# A minibinder interface on a MarR family regulator

A lone phenylalanine, carried on a helix, marks one side of this site on the target, a MarR family transcriptional regulator. The rest of the site includes several arginines and a pair of strands joined by a loop with consecutive prolines. All structures and changes in binding described here are computed, and none has been checked by experiment.

Target sequence: MTKENSPCNFEECGFNYTLALINGKYKMSILYCLFRYEIVRYNELKRFLSSISFKTLTNTLRELENDGLIIRKEYAQIPPKVEYSLSKRGQSLIPILQAMSKWSKKDKKGKKCLN

Starting minibinder, 83 residues: MSEYAMALRIIVEMASSKNEEARYQAKFLMGDLADNIAEAKGLSAEEAYNLVKEMLKELVEMGDPGNPDEKKAVEVARKYLGQ

Predicted starting complex, target first:
């Protein structure tokens, strides 16, 4: 029996693998922000995602870093400074996010999505 | 509650955590708050960072078990930053 001849085992498909990496209210938005702006400070991320709490932002960034999707760079200075950017693995996900953006342009019937 | 008051509250919470990583991250939130204040108030980075430290020191010293941290954070933010 092939999986195509029975109810799809959703948990075994590659979609679930990718979903596990980027699922969540803010992960894809953070990745896309880092794609658009390349190097972003913590407070800049908070401004772009104005509804996110500091606790949620900190936890989400840790998850993305632990999964190897972003790079966190600390600077020895006063005031203390930290910057975030995409890793090579994070960059490899961007075509997926761009496809989401492209899809929205057609669905909005002539409204432009600012990428 | 103002964005500044919320930031002060979260920094105190993280700096007071038993978790060493949370305490470490708190200093970068302080730095980011200082840069935000410097931009908003036309202060130097050093002046704004010193202001953040003063606000946090006062907020910690106002540790009254009968008062919510949120109320104290709003009072400190209003005193130093207006509103």
């Amino acid at each position: 029996m092939t999986k195509e001849n029975s109810p799809c085992n959703f948990e075994e498909c590659g979609f679930n693998y990718t979903l596990a990496l980027i699922n969540g209210k803010y992960k894809m938005s953070i990745l896309y922000c880092l794609f658009r702006y390349e190097i972003v400070r913590y407070n800049e991320l908070k401004r772009f995602l104005s509804s996110i709490s500091f606790k949620t932002l900190t936890n989400t960034l840790r998850e993305l870093e632990n999964d190897g999707l972003i790079i966190r760079k600390e600077y020895a200075q006063i005031p203390p400074k930290v910057e975030y950017s995409l890793s090579k693995r994070g960059q490899s996900l961007i075509p997926i996010l761009q496809a989401m953006s492209k899809w929205s342009k057609k669905d909005k019937k002539g409204k432009k999505c600012l990428n | 509650m103002s964005e500044y008051a919320m930031a002060l509250r979260i920094i105190v919470e993280m700096a007071s955590s038993k978790n060493e990583e949370a305490r470490y991250q708190a200093k970068f939130l302080m730095g980011d708050l200082a840069d935000n204040i410097a931009e908003a108030k036309g202060l130097s980075a050093e002046e704004a960072y010193n202001l953040v430290k003063e606000m946090l020191k006062e907020l910690v010293e106002m540790g009254d078990p009968g008062n919510p941290d949120e109320k104290k954070a709003v009072e400190v933010a209003r005193k130093y930053l207006g509103q």

In the starting model, binder helix 1 meets target F54, helix 2 runs across the site, and helix 3 reaches the target loop containing I78, P79 and P80. Every substitution is made in the binder, and each design is built from and compared with the best design so far.

## Helix 2 and its flanks

The first design substitutes F to L at position 28, in helix 2, where the phenylalanine rests against target E74, P80, K81 and V82. Predicted binding goes down sharply. The binder can no longer be placed reliably, perhaps because leucine cannot cover the surface that a flat aromatic ring does.

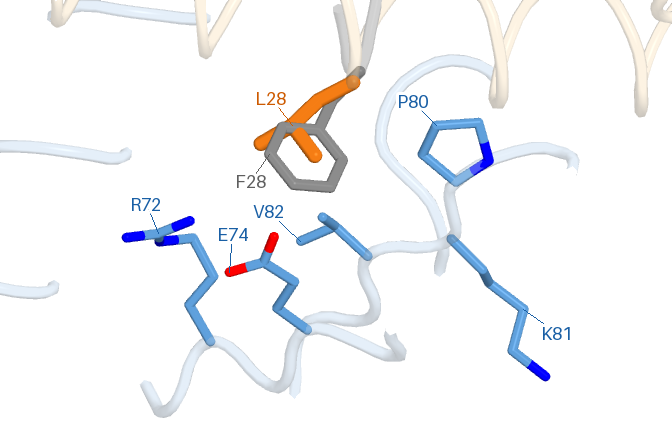
F to L at position 28, with the old side chain in gray, the new one in orange, and target R72, E74, P80, K81 and V82 in blue. These views use one predicted model apiece and draw its polar contacts as dashes; the description keeps to bonds found in a majority of the models.

Further along helix 2, E to L at position 39 replaces a glutamate that has no lasting contact with the target. The design is classed as affinity-neutral in the prediction and is not kept. Leucine does not engage the target either, and a new salt bridge between binder E3 and target R47 brings no evident benefit.

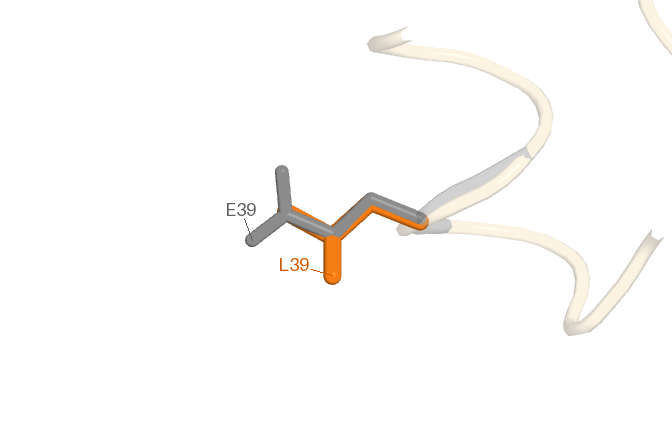
E to L at position 39, with the old binder overlaid on the new pose and no target residue near enough to draw.

E to K at position 39 gives the same noncontacting position a positive charge. In the model, this variant looks like a better binder than the starting design, and K39 is carried forward. The lysine also lacks a stable target contact, although binder D32 now lies against target R41. The contacts do not clearly explain the gain, and the leucine result suggests that removing the negative charge is not enough.

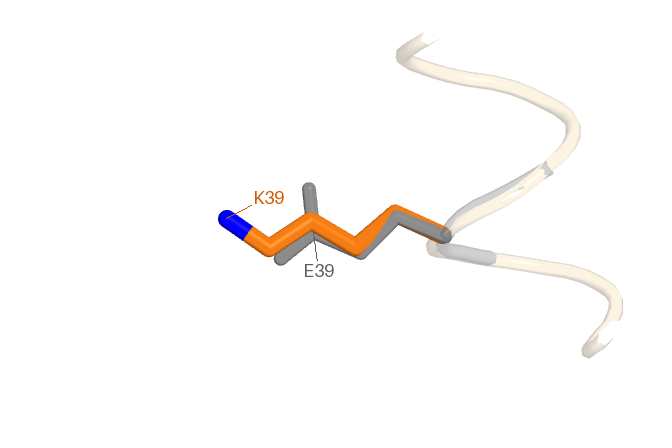
E to K at position 39, with the old binder overlaid on the new pose and no target residue in drawing range.

In helix 1, M to Y at position 14 replaces a methionine that touches target F54. Modeled binding goes down, so M14 stays. The tyrosine still touches F54 and adds hydrogen bonds to the backbone of target F54 and K55. These contacts do not account for the loss, but fitting a rigid, polar ring here may cost more than the bonds return.

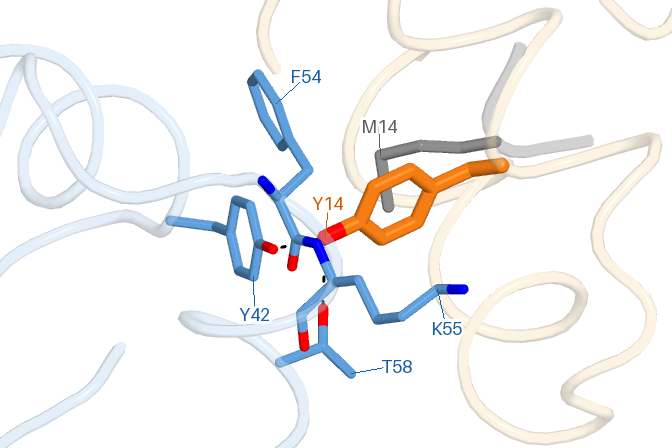
M to Y at position 14, beside target Y42, F54, K55 and T58.

The next design pairs Y to F at position 24 with A to L at position 34, both in helix 2. Binder Y24 leans on target E74 and hydrogen-bonds to it, while binder A34 touches target P79. The prediction classes the pair as strongly affinity-reducing. No dependable complex emerges, and the cause could be the missing hydroxyl, crowding at the proline, or both.

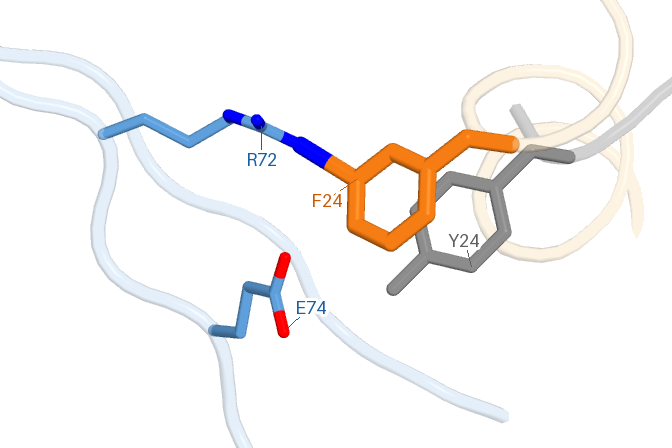
Y to F at position 24, beside target R72 and E74.

## The target's strands and proline loop

Q to I at position 25, in helix 2, replaces a glutamine that contacts target Y42 and hydrogen-bonds to target R72. The variant looks like a far worse binder in the model than the best design so far. Isoleucine keeps the Y42 contact but cannot bond to the arginine, and binder D32 loses its hydrogen bond to the backbone of target N43. The glutamine's amide probably helps position the helix.

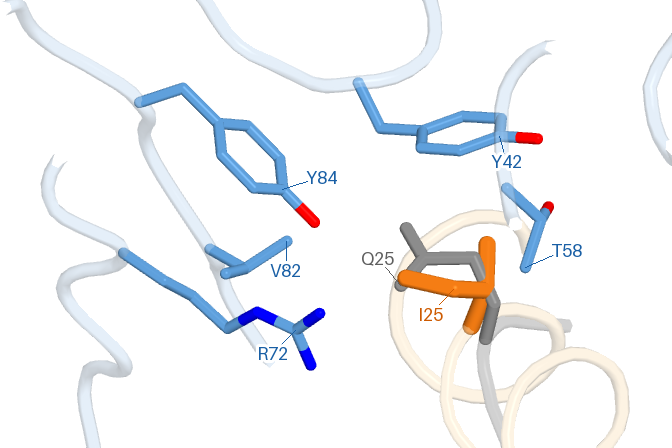
Q to I at position 25, among target Y42, T58, R72, V82 and Y84.

In helix 3, A to W at position 45 changes an alanine that sits against target P79. Expected binding falls steeply. The model finds no convincing placement for the binder, which suggests that tryptophan is too large for the space beside the loop.

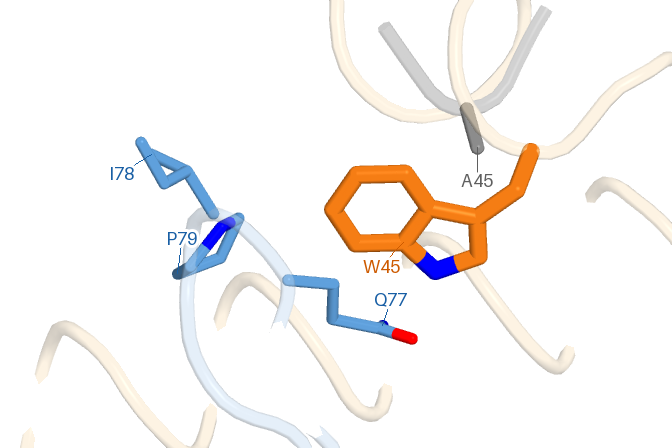
A to W at position 45, beside target Q77, I78 and P79.

Another design combines E to Y at position 21, in helix 2, with L to I at position 43, in a binder loop. The glutamate lies along target R62 and forms a salt bridge with it, while the leucine has no persistent target contact. The computed classification is affinity-enhancing, and both substitutions join K39 in the best design so far. Binder Y21 gives up the salt bridge but covers target T58 and R62 and hydrogen-bonds to target R72, whereas binder I43 gains no contact. The ring's broader packing is a plausible cause, though neither substitution is tested alone.

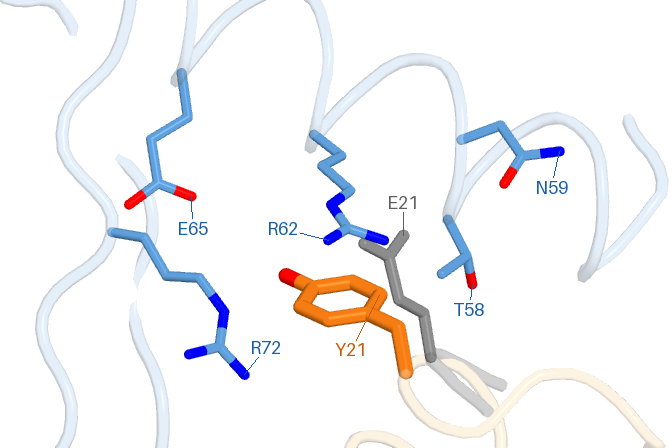
E to Y at position 21, among target T58, N59, R62, E65 and R72.

F to Y at position 28 comes together with G to D at position 31, about a helical turn away. The phenylalanine contacts target E74, P80, K81 and V82, and the glycine just grazes target R41, P79 and P80. This variant is predicted to be a much worse binder than the best design so far. Its position on the target is uncertain. Either the added hydroxyl or the aspartate could be forcing a polar group into a tight space.

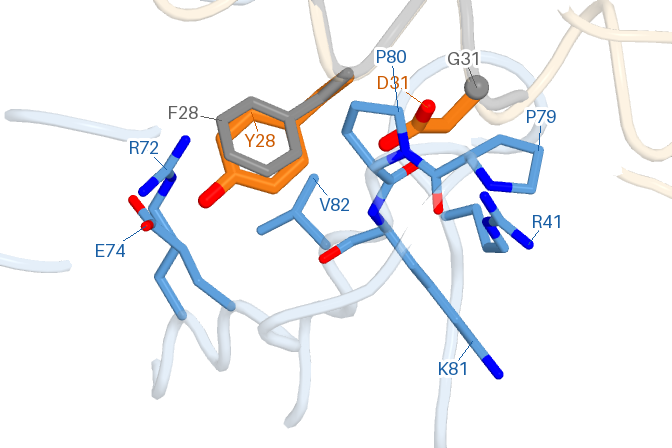
F to Y at position 28 and G to D at position 31, overlaid on the earlier pose near target R41, E74, P79, P80 and V82.

The same ring and glycine, facing the target's strands and loop, are next changed by F to I at position 28 and G to M at position 31. Computed binding drops a long way. Again there is no trustworthy bound structure. Loss of the ring and added bulk at position 31 are both possible causes, and this design cannot separate them.

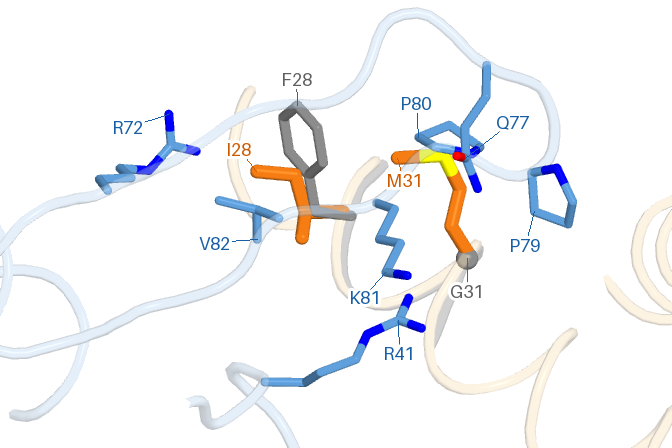
F to I at position 28 and G to M at position 31, overlaid on the earlier pose near target R41, P79, P80, K81 and V82.

## Helices 1 and 3

I to A at position 10 shortens a helix 1 side chain that meets target F54. The design is predicted to be affinity-enhancing, and A10 is carried forward. Alanine still reaches F54, and binder D32 gains a hydrogen bond to the backbone of target Y42. The smaller residue may let the binder settle closer to the target.

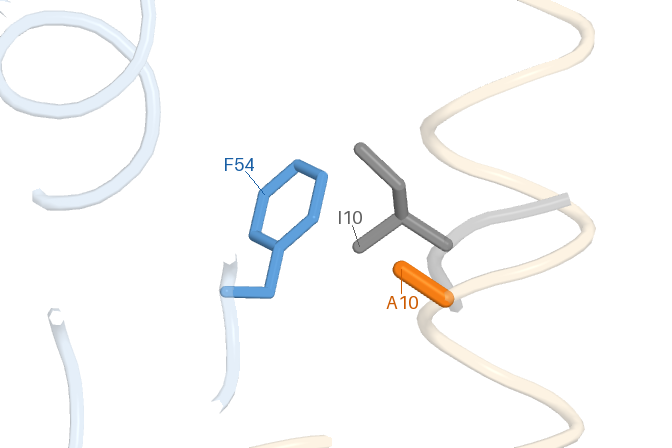
I to A at position 10, beside target F54.

In helix 3, E to A at position 61 removes a charge with no regular partner on the target. As modeled, the variant looks like neither a better nor a worse binder than the best design so far, and E61 stays. Alanine finds no partner either, consistent with a position outside the interface.

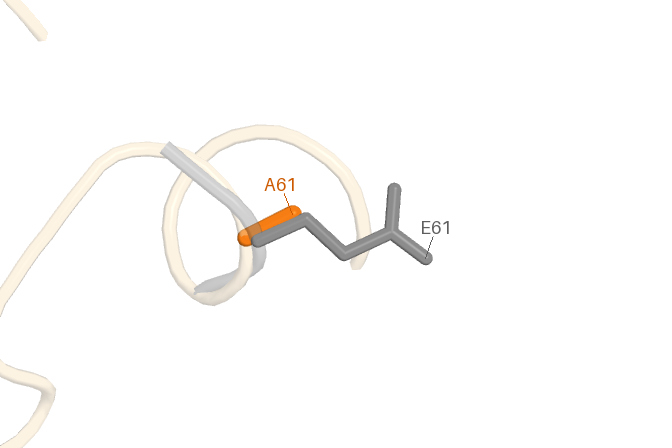
E to A at position 61, with no target residue close enough to show.

A to L at position 45 returns to the alanine beside target P79. Predicted binding stays about where it is, and the substitution is not kept. Leucine touches P79, binder A34 loses its contact with that proline, and binder D35 gains packing against target R41. These shifts may cancel out, and the position appears to have room for leucine although not for tryptophan.

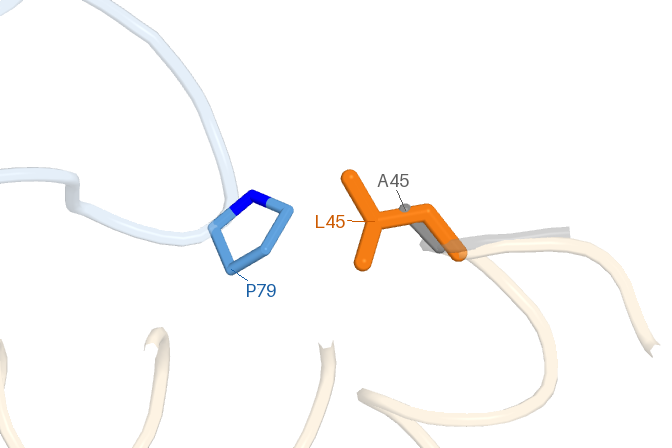
A to L at position 45, beside target P79.

## The middle of helix 2 and the F54 patch

K to Y at position 27 is paired with D to A at position 32. The lysine lies against target P80. The aspartate nestles against target R41 and N43, forming a salt bridge with R41 and hydrogen bonds to the backbone of target Y42 and N43. The predicted classification is strongly affinity-reducing. The complex cannot be modeled with confidence. Losing the aspartate's polar network is a likely cause, but the new tyrosine may contribute too.

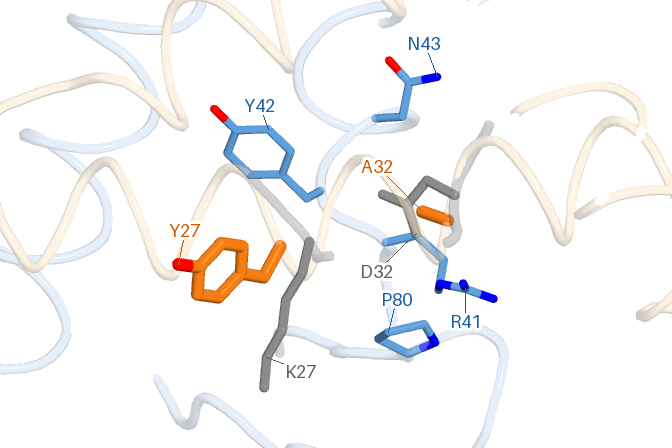
K to Y at position 27 and D to A at position 32, overlaid on the earlier pose near target R41, Y42, N43 and P80.

F to D at position 28 puts a short acid in place of the ring that spans target E74, P80, K81 and V82. In the prediction, this looks like a far worse binder than the best design so far. The aspartate touches only target Y42 and V82. Binder Y24 leaves target E74 for R72, and binder E3 loses its salt bridge with target R47. New hydrogen bonds from binder Q25 to target Y84 and from binder D32 to target N43 apparently cannot offset the lost ring and possible repulsion by E74.

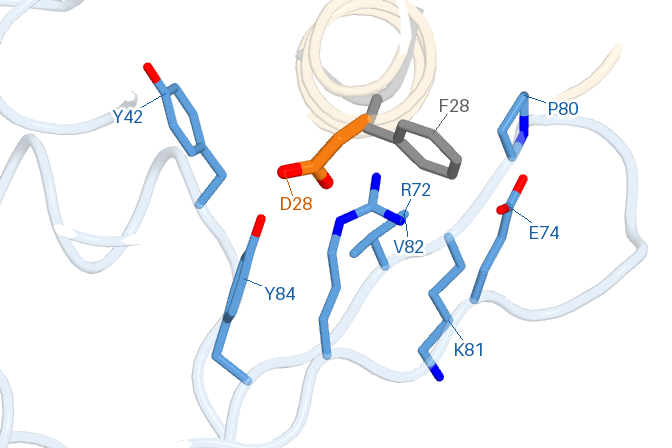
F to D at position 28, among target Y42, R72, E74, P80, K81, V82 and Y84.

G to F at position 31 changes only the glycine that skims target R41, P79 and P80. Modeled binding goes down heavily. No reliable docking remains, probably because helix 2 passes too close to the target here to fit a large side chain.

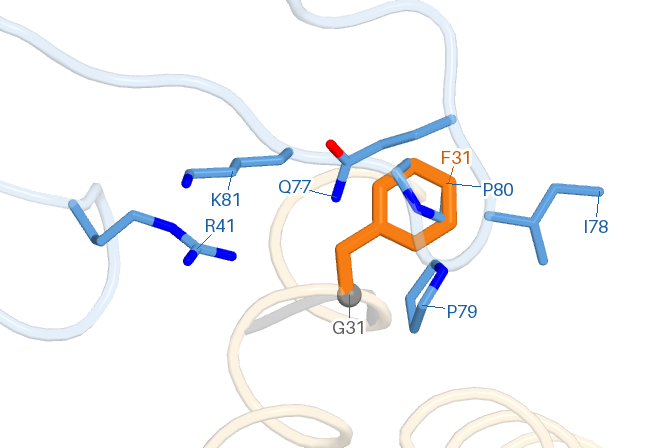
G to F at position 31, overlaid on the earlier pose near target R41 and Q77 through K81.

Q to M at position 25 replaces the glutamine, which now touches target Y42 and T58 while hydrogen-bonding to target R72. The calculation classes this design as strongly affinity-reducing. Methionine preserves the packing but not the bond to R72, and binder D32 loses its bond to the backbone of target Y42. Together with the isoleucine result, this suggests that nonpolar contact cannot stand in for the amide.

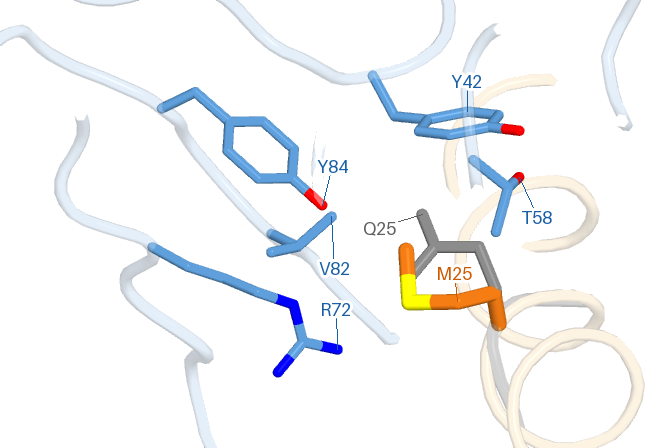
Q to M at position 25, among target Y42, T58, R72, V82 and Y84.

F to K at position 28 places a positive charge where the ring meets target E74, P80, K81 and V82. The variant is expected to be a much worse binder than the best design so far. Its bound arrangement is unresolved. Lysine could in principle pair with E74, but its flexible chain seems unable to replace the aromatic surface.

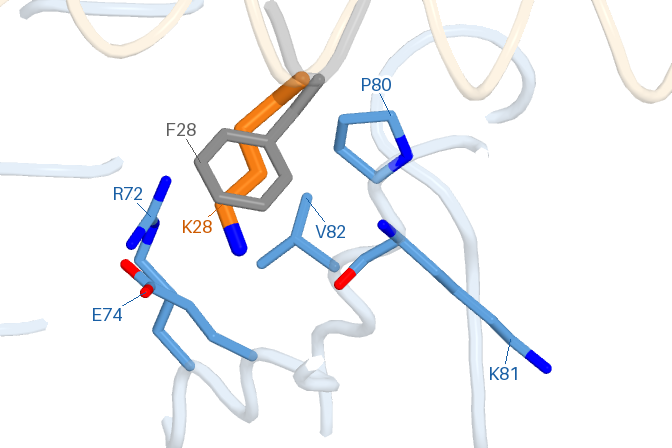
F to K at position 28, overlaid on the earlier pose near target R72, E74, P80, K81 and V82.

In helix 1, A to L at position 10 enlarges the residue touching target F54. Predicted binding goes down, and A10 stays. Leucine keeps the F54 contact, and binder E13 and M14 join it there. However, binder L29 parts from F54, binder Q25 parts from target T58, and binder D32 loses its backbone bond to target Y42. Like the original isoleucine, leucine may keep helix 2 from seating fully.

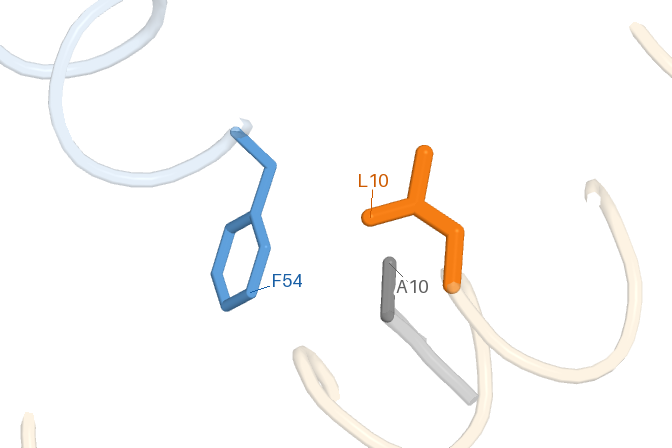
A to L at position 10, beside target F54.

## The whole interface

The best design overall carries I to A at position 10, E to Y at position 21, E to K at position 39 and L to I at position 43. Its interface is modeled with confidence, and its predicted binding is far better than that of the starting design.

Final sequence: MSEYAMALRAIVEMASSKNEYARYQAKFLMGDLADNIAKAKGISAEEAYNLVKEMLKELVEMGDPGNPDEKKAVEVARKYLGQ

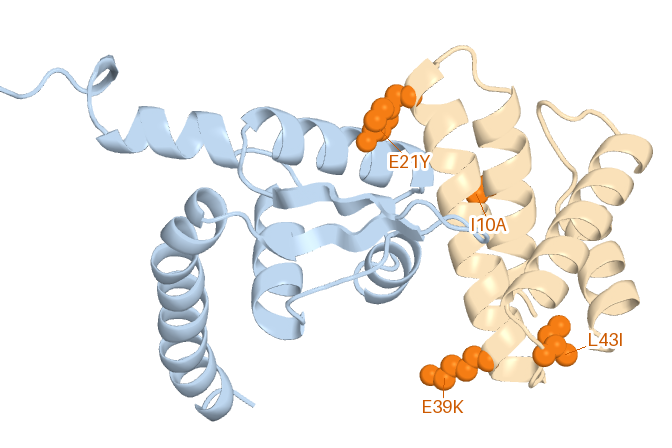
The final complex, with the target in pale blue, the binder in pale orange, and the side chains that differ from the start as orange spheres.

The predictions favor an interface carried by binder helix 2, with phenylalanine at position 28 against the target's strands and loop, glutamine at position 25 bonding to target R72, and glycine at position 31, where space appears tight. They also support aspartate at position 32 for target R41 and the neighboring backbone, tyrosine at position 24 for target E74, and tyrosine at position 21 over target T58 and R62, although the evidence for these comes only from paired substitutions.

Around target F54, the models prefer alanine at binder position 10 and methionine over tyrosine at position 14. Binder position 45 accepts alanine or leucine beside target P79, and lysine is favored at position 39 for reasons the contacts leave open. The predictions argue against replacing the ring at position 28, making position 25 nonpolar, or putting large aromatics at positions 31 and 45. They also disfavor extra bulk against target F54, even when it adds contacts.